Side-chain swaps in a minibinder against a ribonuclease P protein

A lone glutamate stands out at this site, the only acidic residue on a surface rich in glycine, proline and aliphatic side chains. The target is the ribonuclease P protein component from Candidatus Collierbacteria, possibly just one domain of it. All structures and binding outcomes here come from computation, and none is measured.

Target: MLSKANRLSLKTDRFRIESEGGTLSSSFFTFLIAPRADISSPIRLTVLVSKKFLVKSSDRHQLKRRLTEILRLNLSKLPGGIDVILIPKRSLLGATTDQILADLIKILNTH

Starting binder, 78 residues: QRLSAARLLVLIQLLKRGKRPRALRVIRGYGADRFSDEELRRLAREAGFDSPSNRPAFERFLEVVEEARRERRRRRRR

This is the structural model for those sequences.
């Protein structure tokens, strides 16, 4: 689970991020990205898995937990100053953790 | 320093919303003023930001980057 400082709420933040931000696409994700008011603020993230993507609620929760854990363990590699909603693509379902992490870093960081 | 697609998107969105002073601070924070216009145009093309809808905001971004470059040069000329 992400710490409170790095956590977005879809209930309260999604509309703002959709209206203020933009969209990027990668091999495994669609990213909705908006700036935070203060560039020095940490990144905030959440994962959105729709019913259209996975019909069973248990499957959606399992995928969200897996992706959230990958994000939590790698926060130091991610840039601050942004809010990000991650939306998995079908190609993600066959990907390894290393492939997922590389894809995230390619879009979010440039090292 | 390299400029990620996510960071470039943030800067474009700030300028689309007319947030020029904030965009200037973020440009300096991300080091975007260390890149040439040619490099920034290439990054925008690679990230997919060269659409007509983004063009006015991208051109404003380049203007603000030039402002940041002038400020950095002025600080060096004590």
């Amino acid at each position: 689970m992400l710490s409170k400082a790095n956590r977005l709420s879809l209930k309260t933040d999604r509309f703002r991020i959709e209206s203020e931000g933009g969209t990027l696409s990668s091999s495994f994700f669609t990213f909705l990205i908006a700036p935070r008011a203060d560039i020095s603020s940490p990144i905030r993230l959440t994962v959105l898995v729709s019913k259209k993507f996975l019909v069973k609620s248990s499957d959606r929760h399992q995928l969200k937990r897996r992706l959230t854990e990958i994000l939590r363990l790698n926060l130091s590699k991610l840039p601050g100053g942004i809010d990000v909603i991650l939306i998995p693509k079908r190609s993600l379902l066959g990907a390894t953790t290393d492939q997922i992490l590389a894809d995230l870093i390619k879009i979010l960081n440039t090292h | 320093q390299r400029l990620s697609a996510a960071r470039l998107l943030v800067l474009i969105q700030l300028l689309k919303r007319g947030k020029r002073p904030r965009a200037l601070r973020v440009i300096r924070g991300y080091g975007a003023d260390r890149f040439s216009d040619e490099e920034l145009r290439r990054l925008a093309r690679e990230a997919g930001f060269d659409s007509p809808s983004n063009r006015p905001a991208f051109e404003r971004f380049l203007e603000v980057v030039e402002e940041a470059r002038r400020e950095r040069r002025r600080r060096r000329r004590r």

That glutamate is the target's E20. The binder meets the site mainly through its opening loop and first two helices. Every swap is in the binder, and each round is built on and compared with the best design so far.

Round 1 is Q13Y, in the first helix, where glutamine rests on target G21 and G22. On this swap, predicted binding suffers. No reliable pose emerges, perhaps because a rigid ring fits poorly against that glycine backbone.

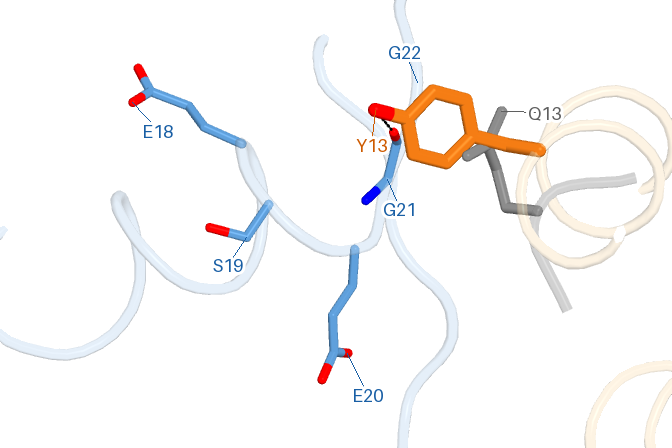
Q13Y near target E20, G21 and G22, with the old side chain gray, the new one orange and target residues blue. Only one of the repeated predictions is pictured each time, with dashes for its possible hydrogen bonds; the text counts only contacts that most of the models share.

Round 2 is S4N+A6Y. S4 hydrogen-bonds to the target's L108 backbone and touches N109, while A6 makes a backbone-to-backbone hydrogen bond with target I107 and touches L108. The mutant should bind far less avidly. Its placement is uncertain; tyrosine may crowd the backbone pairing, but either swap could be responsible.

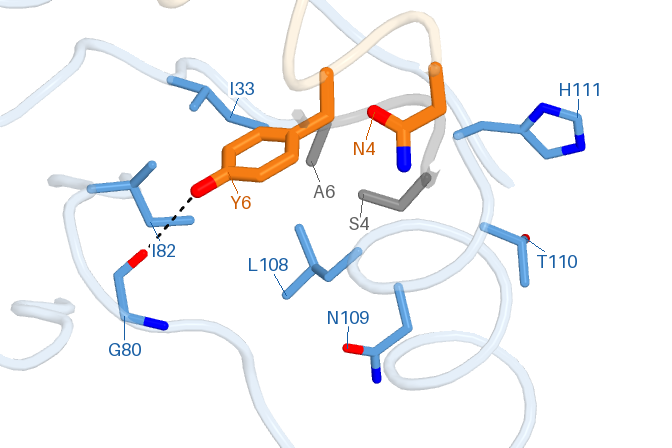
S4N+A6Y near target I33, I82, L108 and N109.

Round 3 is L9F, replacing a first-helix leucine that lies against target G22, L24 and I33. The predicted consequence is a large gain, and L9F is carried forward. The ring covers target G22, T23 and L24, while binder A5 reaches target I107 and binder Y30 reaches G81. A flat aromatic face probably suits the strand surface left open by glycine.

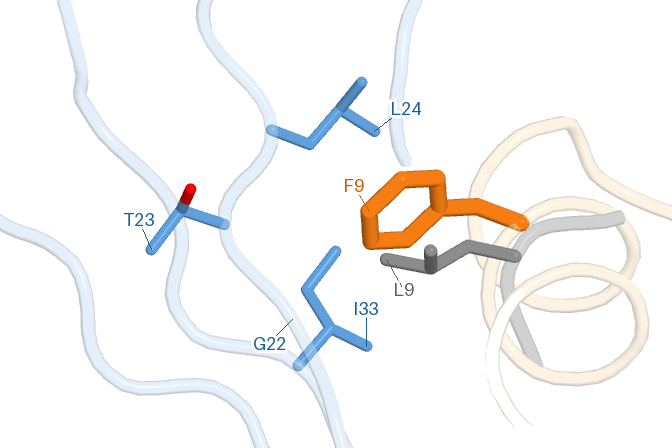
L9F with target G22, T23, L24 and I33.

Round 4 is R2H+R7M. R2 now hydrogen-bonds to target N109, and R7 touches target P79 and bonds to the G80 backbone. With both swaps in, modelled affinity is lower. H2 lies on target T110 and H111 and M7 keeps P79, but both hydrogen bonds vanish, a plausible cause.

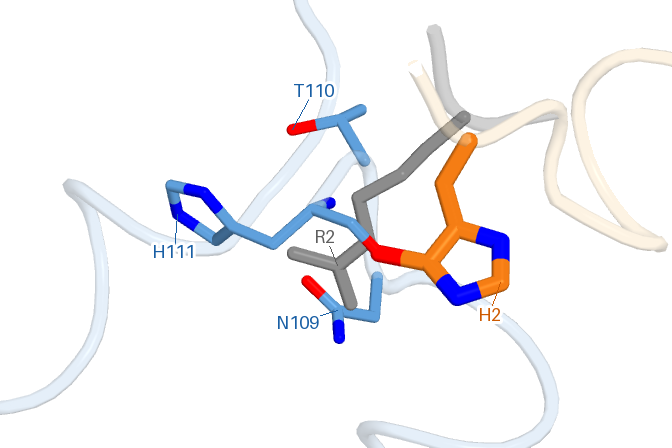
R2H near target N109, T110 and H111, with the old binder laid onto the new pose.

Round 5 is G29Y, in the second helix, where glycine only grazes target I39. Here computed binding suffers. Tyrosine reaches target I39 and S40, but binder Y30 loses target G81, so the added bulk may displace its neighbor.

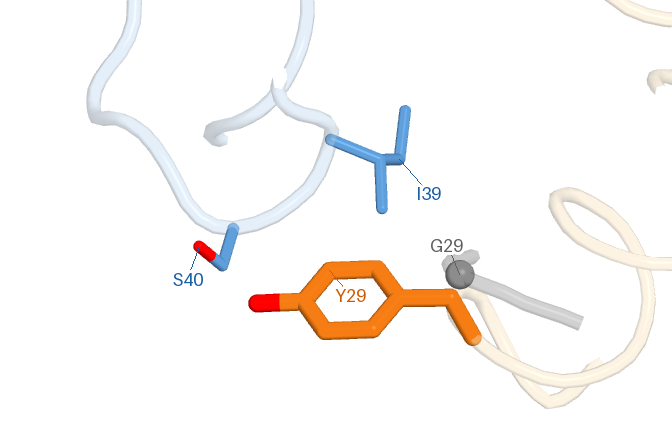
G29Y beside target I39 and S40.

Round 6 is V26A+G29S. V26 sits against target P35 and I39, and G29 skims I39. This mutant should bind much less avidly. A26 loses P35, S29 adds little, and binder V10 shifts from target I33 and A34 to I82. Lost hydrophobic packing could explain it, though serine may share the blame.

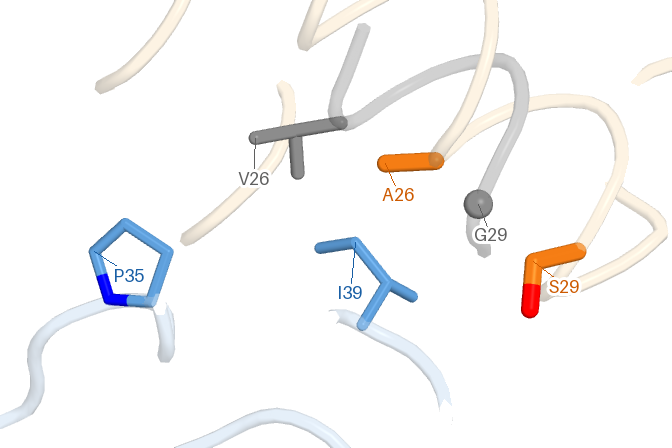
V26A+G29S with target P35 and I39.

Round 7 is L3N, at a loop leucine that brushes target T110 and H111. The prediction is a loss. Asparagine stays peripheral, yet binder A5 and A6 lose their packing on target I107 and L108, hinting at an indirect effect on the start of the helix.

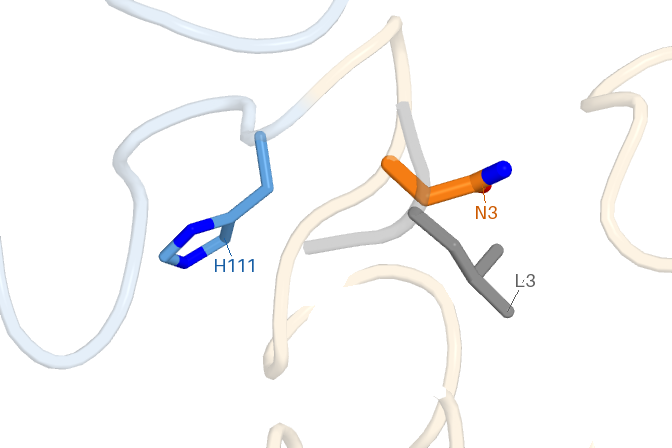
L3N near target H111.

Round 8 is A6V+R22E. A6 pairs with the target's I107 backbone and touches L108; binder R22 lightly contacts target E20, P35, R36 and A37. Once these are in, expected affinity is far lower. V6 touches target I33, P79, I82 and L108 but loses the backbone bond, and E22 makes no lasting contact. Branching at 6 and a negative charge near target E20 are both suspects.

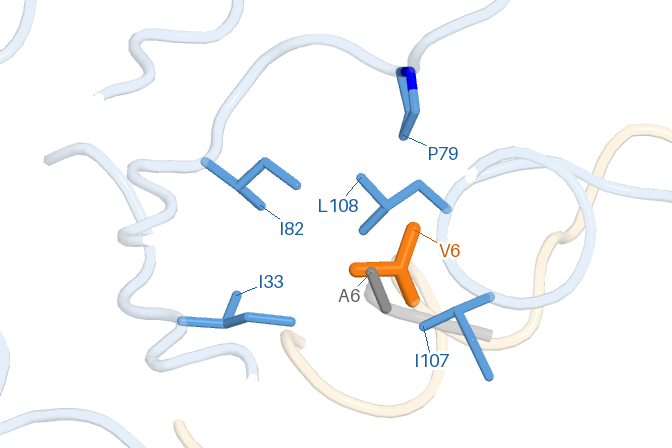
A6V among target I33, P79, I82, I107 and L108.

Round 9 is Q13N+Y30F. Q13 now only skims target G21 and G22, while Y30 lies on target I39 and G81 and bonds to the G81 backbone. For this pair, predicted binding improves, and both stay. N13 hydrogen-bonds to the target's G21 backbone, and F30 gives up its polar bond but adds target I82. The shorter amide, the more hydrophobic ring or both may help.

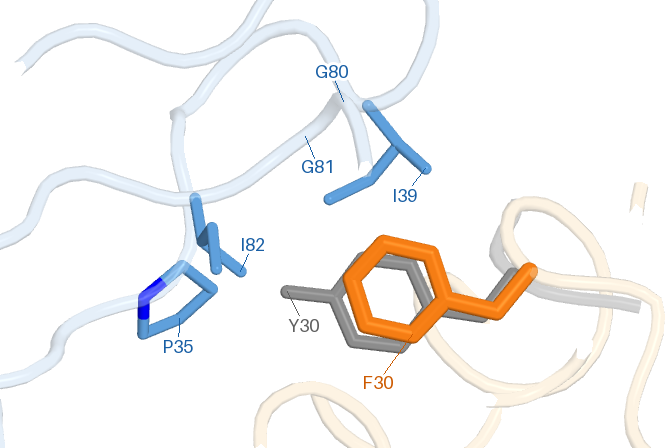
Y30F with target I39, G81 and I82.

Round 10 is A5P+R17K. A5 touches target I107, and R17 bonds to the target backbone at S19 and G21. The mutant should bind more avidly, so both are kept. P5 holds I107, and K17 retains those bonds while settling against E20 and G21. Proline may steady the first turn of the helix, and lysine complements the glutamate, but their contributions are not separated.

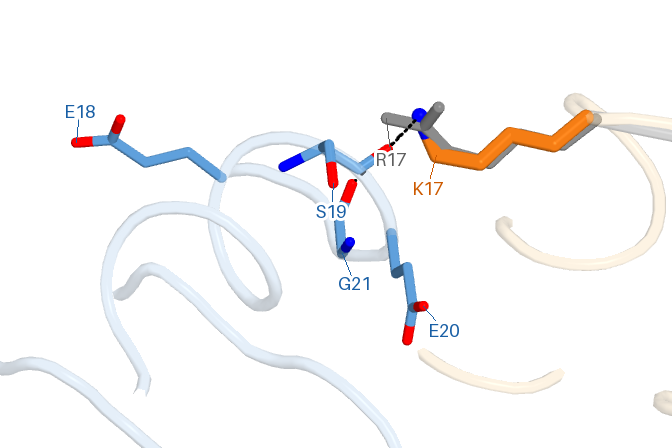
R17K beside target S19, E20 and G21.

Round 11 is A6R, where alanine has its backbone bond to target I107 and nestles against I107 and L108. The computed result is a large loss, with no dependable pose. This swap comes alone, so position 6 is responsible. A long, charged chain probably cannot fit this tight hydrophobic spot.

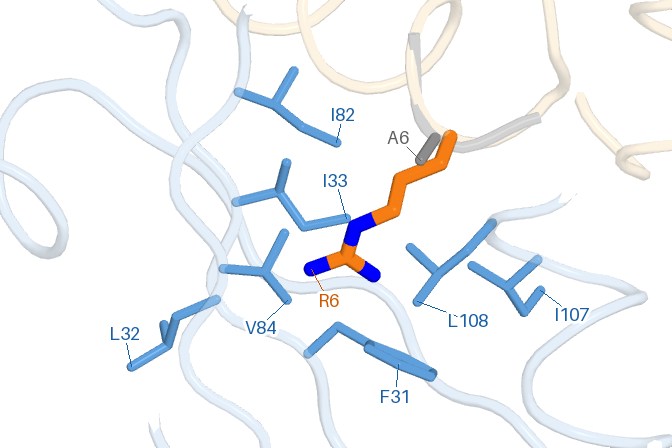
A6R laid onto the earlier design's pose, near target I33, I82, I107 and L108.

Round 12 is S4N+A6Q+F9M. S4 touches target P79 and T110, A6 sits on I107 and L108, and F9 covers G22, T23, L24 and I33. With these in place, predicted affinity is much lower. The binder cannot be placed with confidence. Crowding at 6 and removal of the ring at 9 would both fit earlier rounds.

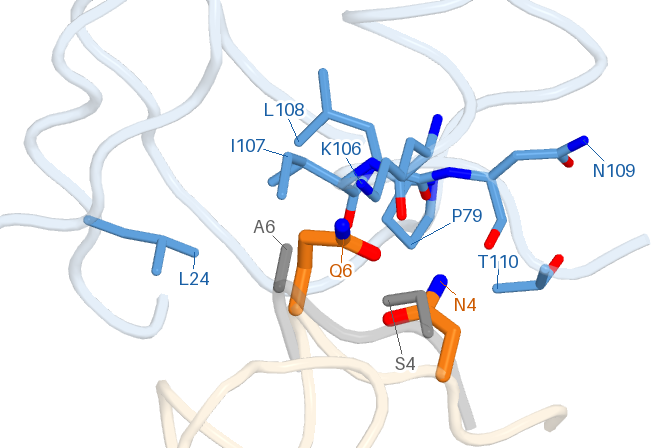
S4N and A6Q laid onto the earlier design's pose, near target P79, I107, L108 and T110.

Round 13 is A6G+F30H. A6 contacts target I107 and L108, and F30 contacts target I39, G81 and I82. On these swaps, modelled binding suffers badly, and the pose is unresolved. Glycine removes a methyl and may loosen the helix, while histidine makes a hydrophobic contact more polar; either could matter.

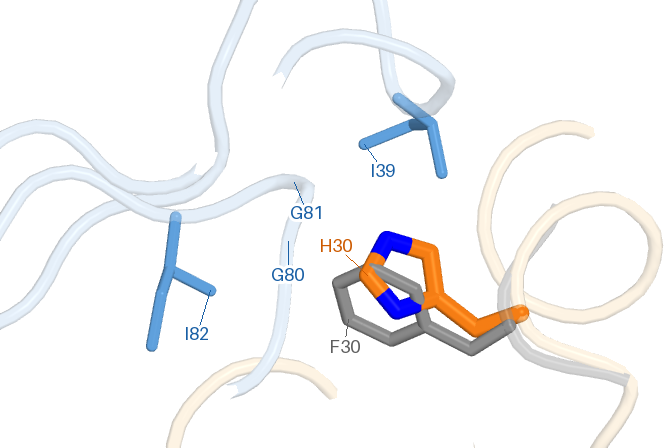
F30H laid onto the earlier design's pose, near target I39, G81 and I82.

Round 14 is R2N+R7I+N13Q. R2 lies on target T110 and H111, R7 touches P79 and bonds to G80, and N13 bonds to G21. The mutant should bind far less avidly. N2 keeps the same partners, but I7 moves to target I82 and Q13 barely reaches the glycines. Losing the bonds to the target backbone at G80 and G21 is a likely reason.

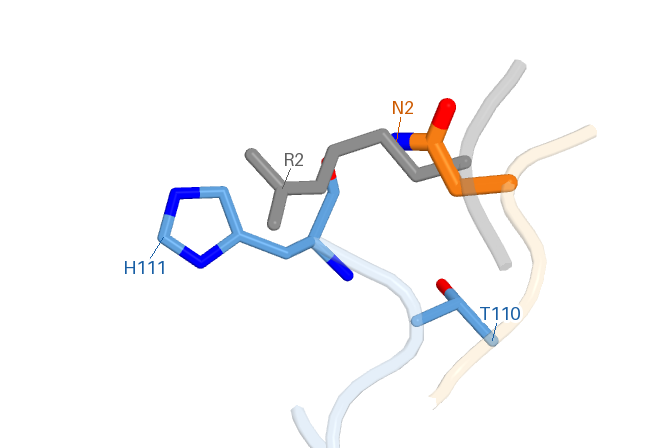
R2N beside target T110 and H111.

Round 15 is R2Y+R7Q+N54Y. R2 rests on target T110 and H111, R7 engages P79 and G80, and N54, in the fourth helix, has no regular partner. The prediction is a gain, and all three are carried forward. Y2 and Q7 preserve the old contacts, including the G80 bond, and Y54 grazes target L24. The contacts do not explain the gain, though shedding positive charge may suit this basic target.

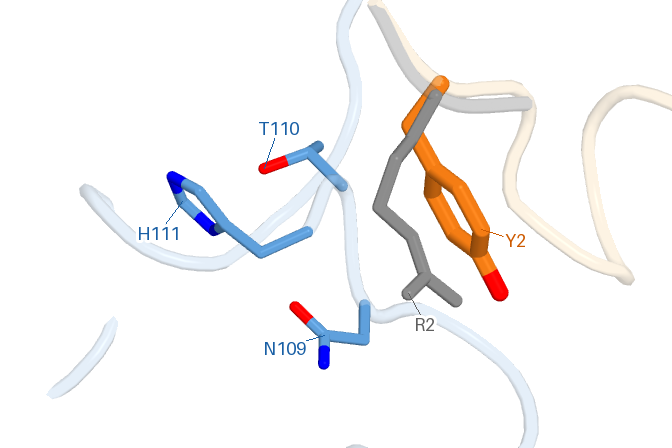
R2Y near target N109, T110 and H111.

Round 16 is N13G+Y54G. N13 now bonds to the target backbone at E20 and G21, and Y54 brushes target L24. Once both are glycine, expected affinity is lower. Neither holds a contact, so the cost may reflect lost hydrogen bonds, floppier helices or both.

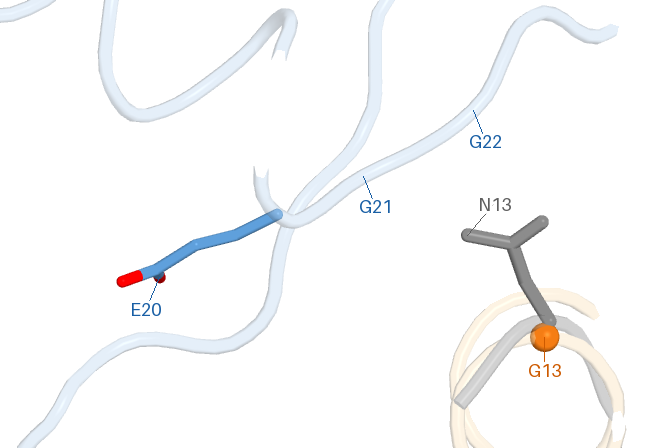
N13G near target E20, G21 and G22.

Round 17 is G29L, at the glycine that skims target I39. With this swap, predicted binding suffers sharply. Leucine contacts I39, but binder F30 loses that residue and binder Q7 loses its bond to target G80. As with tyrosine, a side chain here seems to disturb more useful contacts.

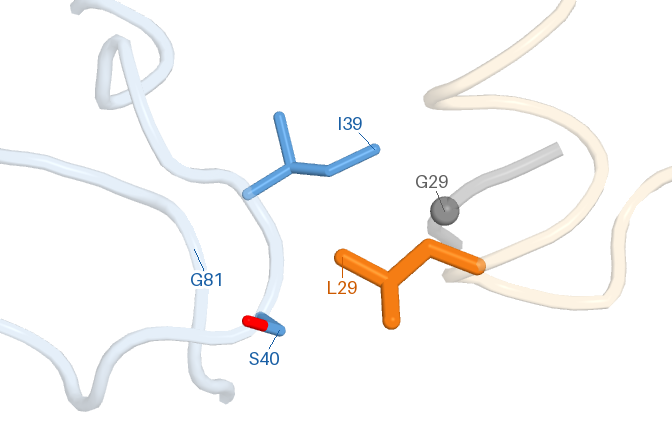
G29L with target I39, S40 and G81.

The best design overall comes from round 15. It carries R2Y+A5P+R7Q+L9F+Q13N+R17K+Y30F+N54Y and is predicted to bind far better than the start, with a confidently modelled interface.

Final binder: QYLSPAQLFVLINLLKKGKRPRALRVIRGFGADRFSDEELRRLAREAGFDSPSYRPAFERFLEVVEEARRERRRRRRR

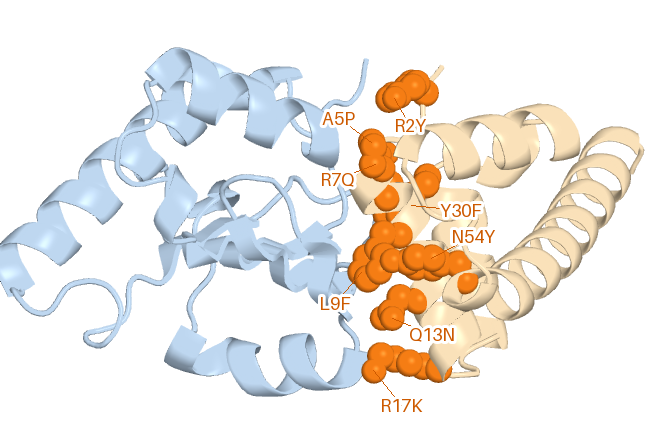
The final complex, with the target pale blue, the binder pale orange and side chains that differ from the start as orange spheres.

The predictions favor a hydrophobic center on the binder: phenylalanine at 9 over target G22 to L24, which is the clearest single gain, V10 and L14 around target P35, V26 against P35 and I39, and phenylalanine at 30 on I39 and G81. Around it they favor hydrogen bonds to exposed target backbone, from A6 to I107, Q7 to G80, N13 to E20 and G21, and K17 to S19. Binder R22 supplies a salt bridge to target E20. Proline at 5 and tyrosine at 2 suit the target's C-terminal end, although they, like most retained swaps, are only tested in combination.

The predictions argue against replacing alanine at 6 or glycine at 29, since every variant that does so fares worse. They also disfavor a ring at 13 and asparagine at 3 and, less certainly, an acid at 22 or a side chain at 7 that cannot donate a hydrogen bond.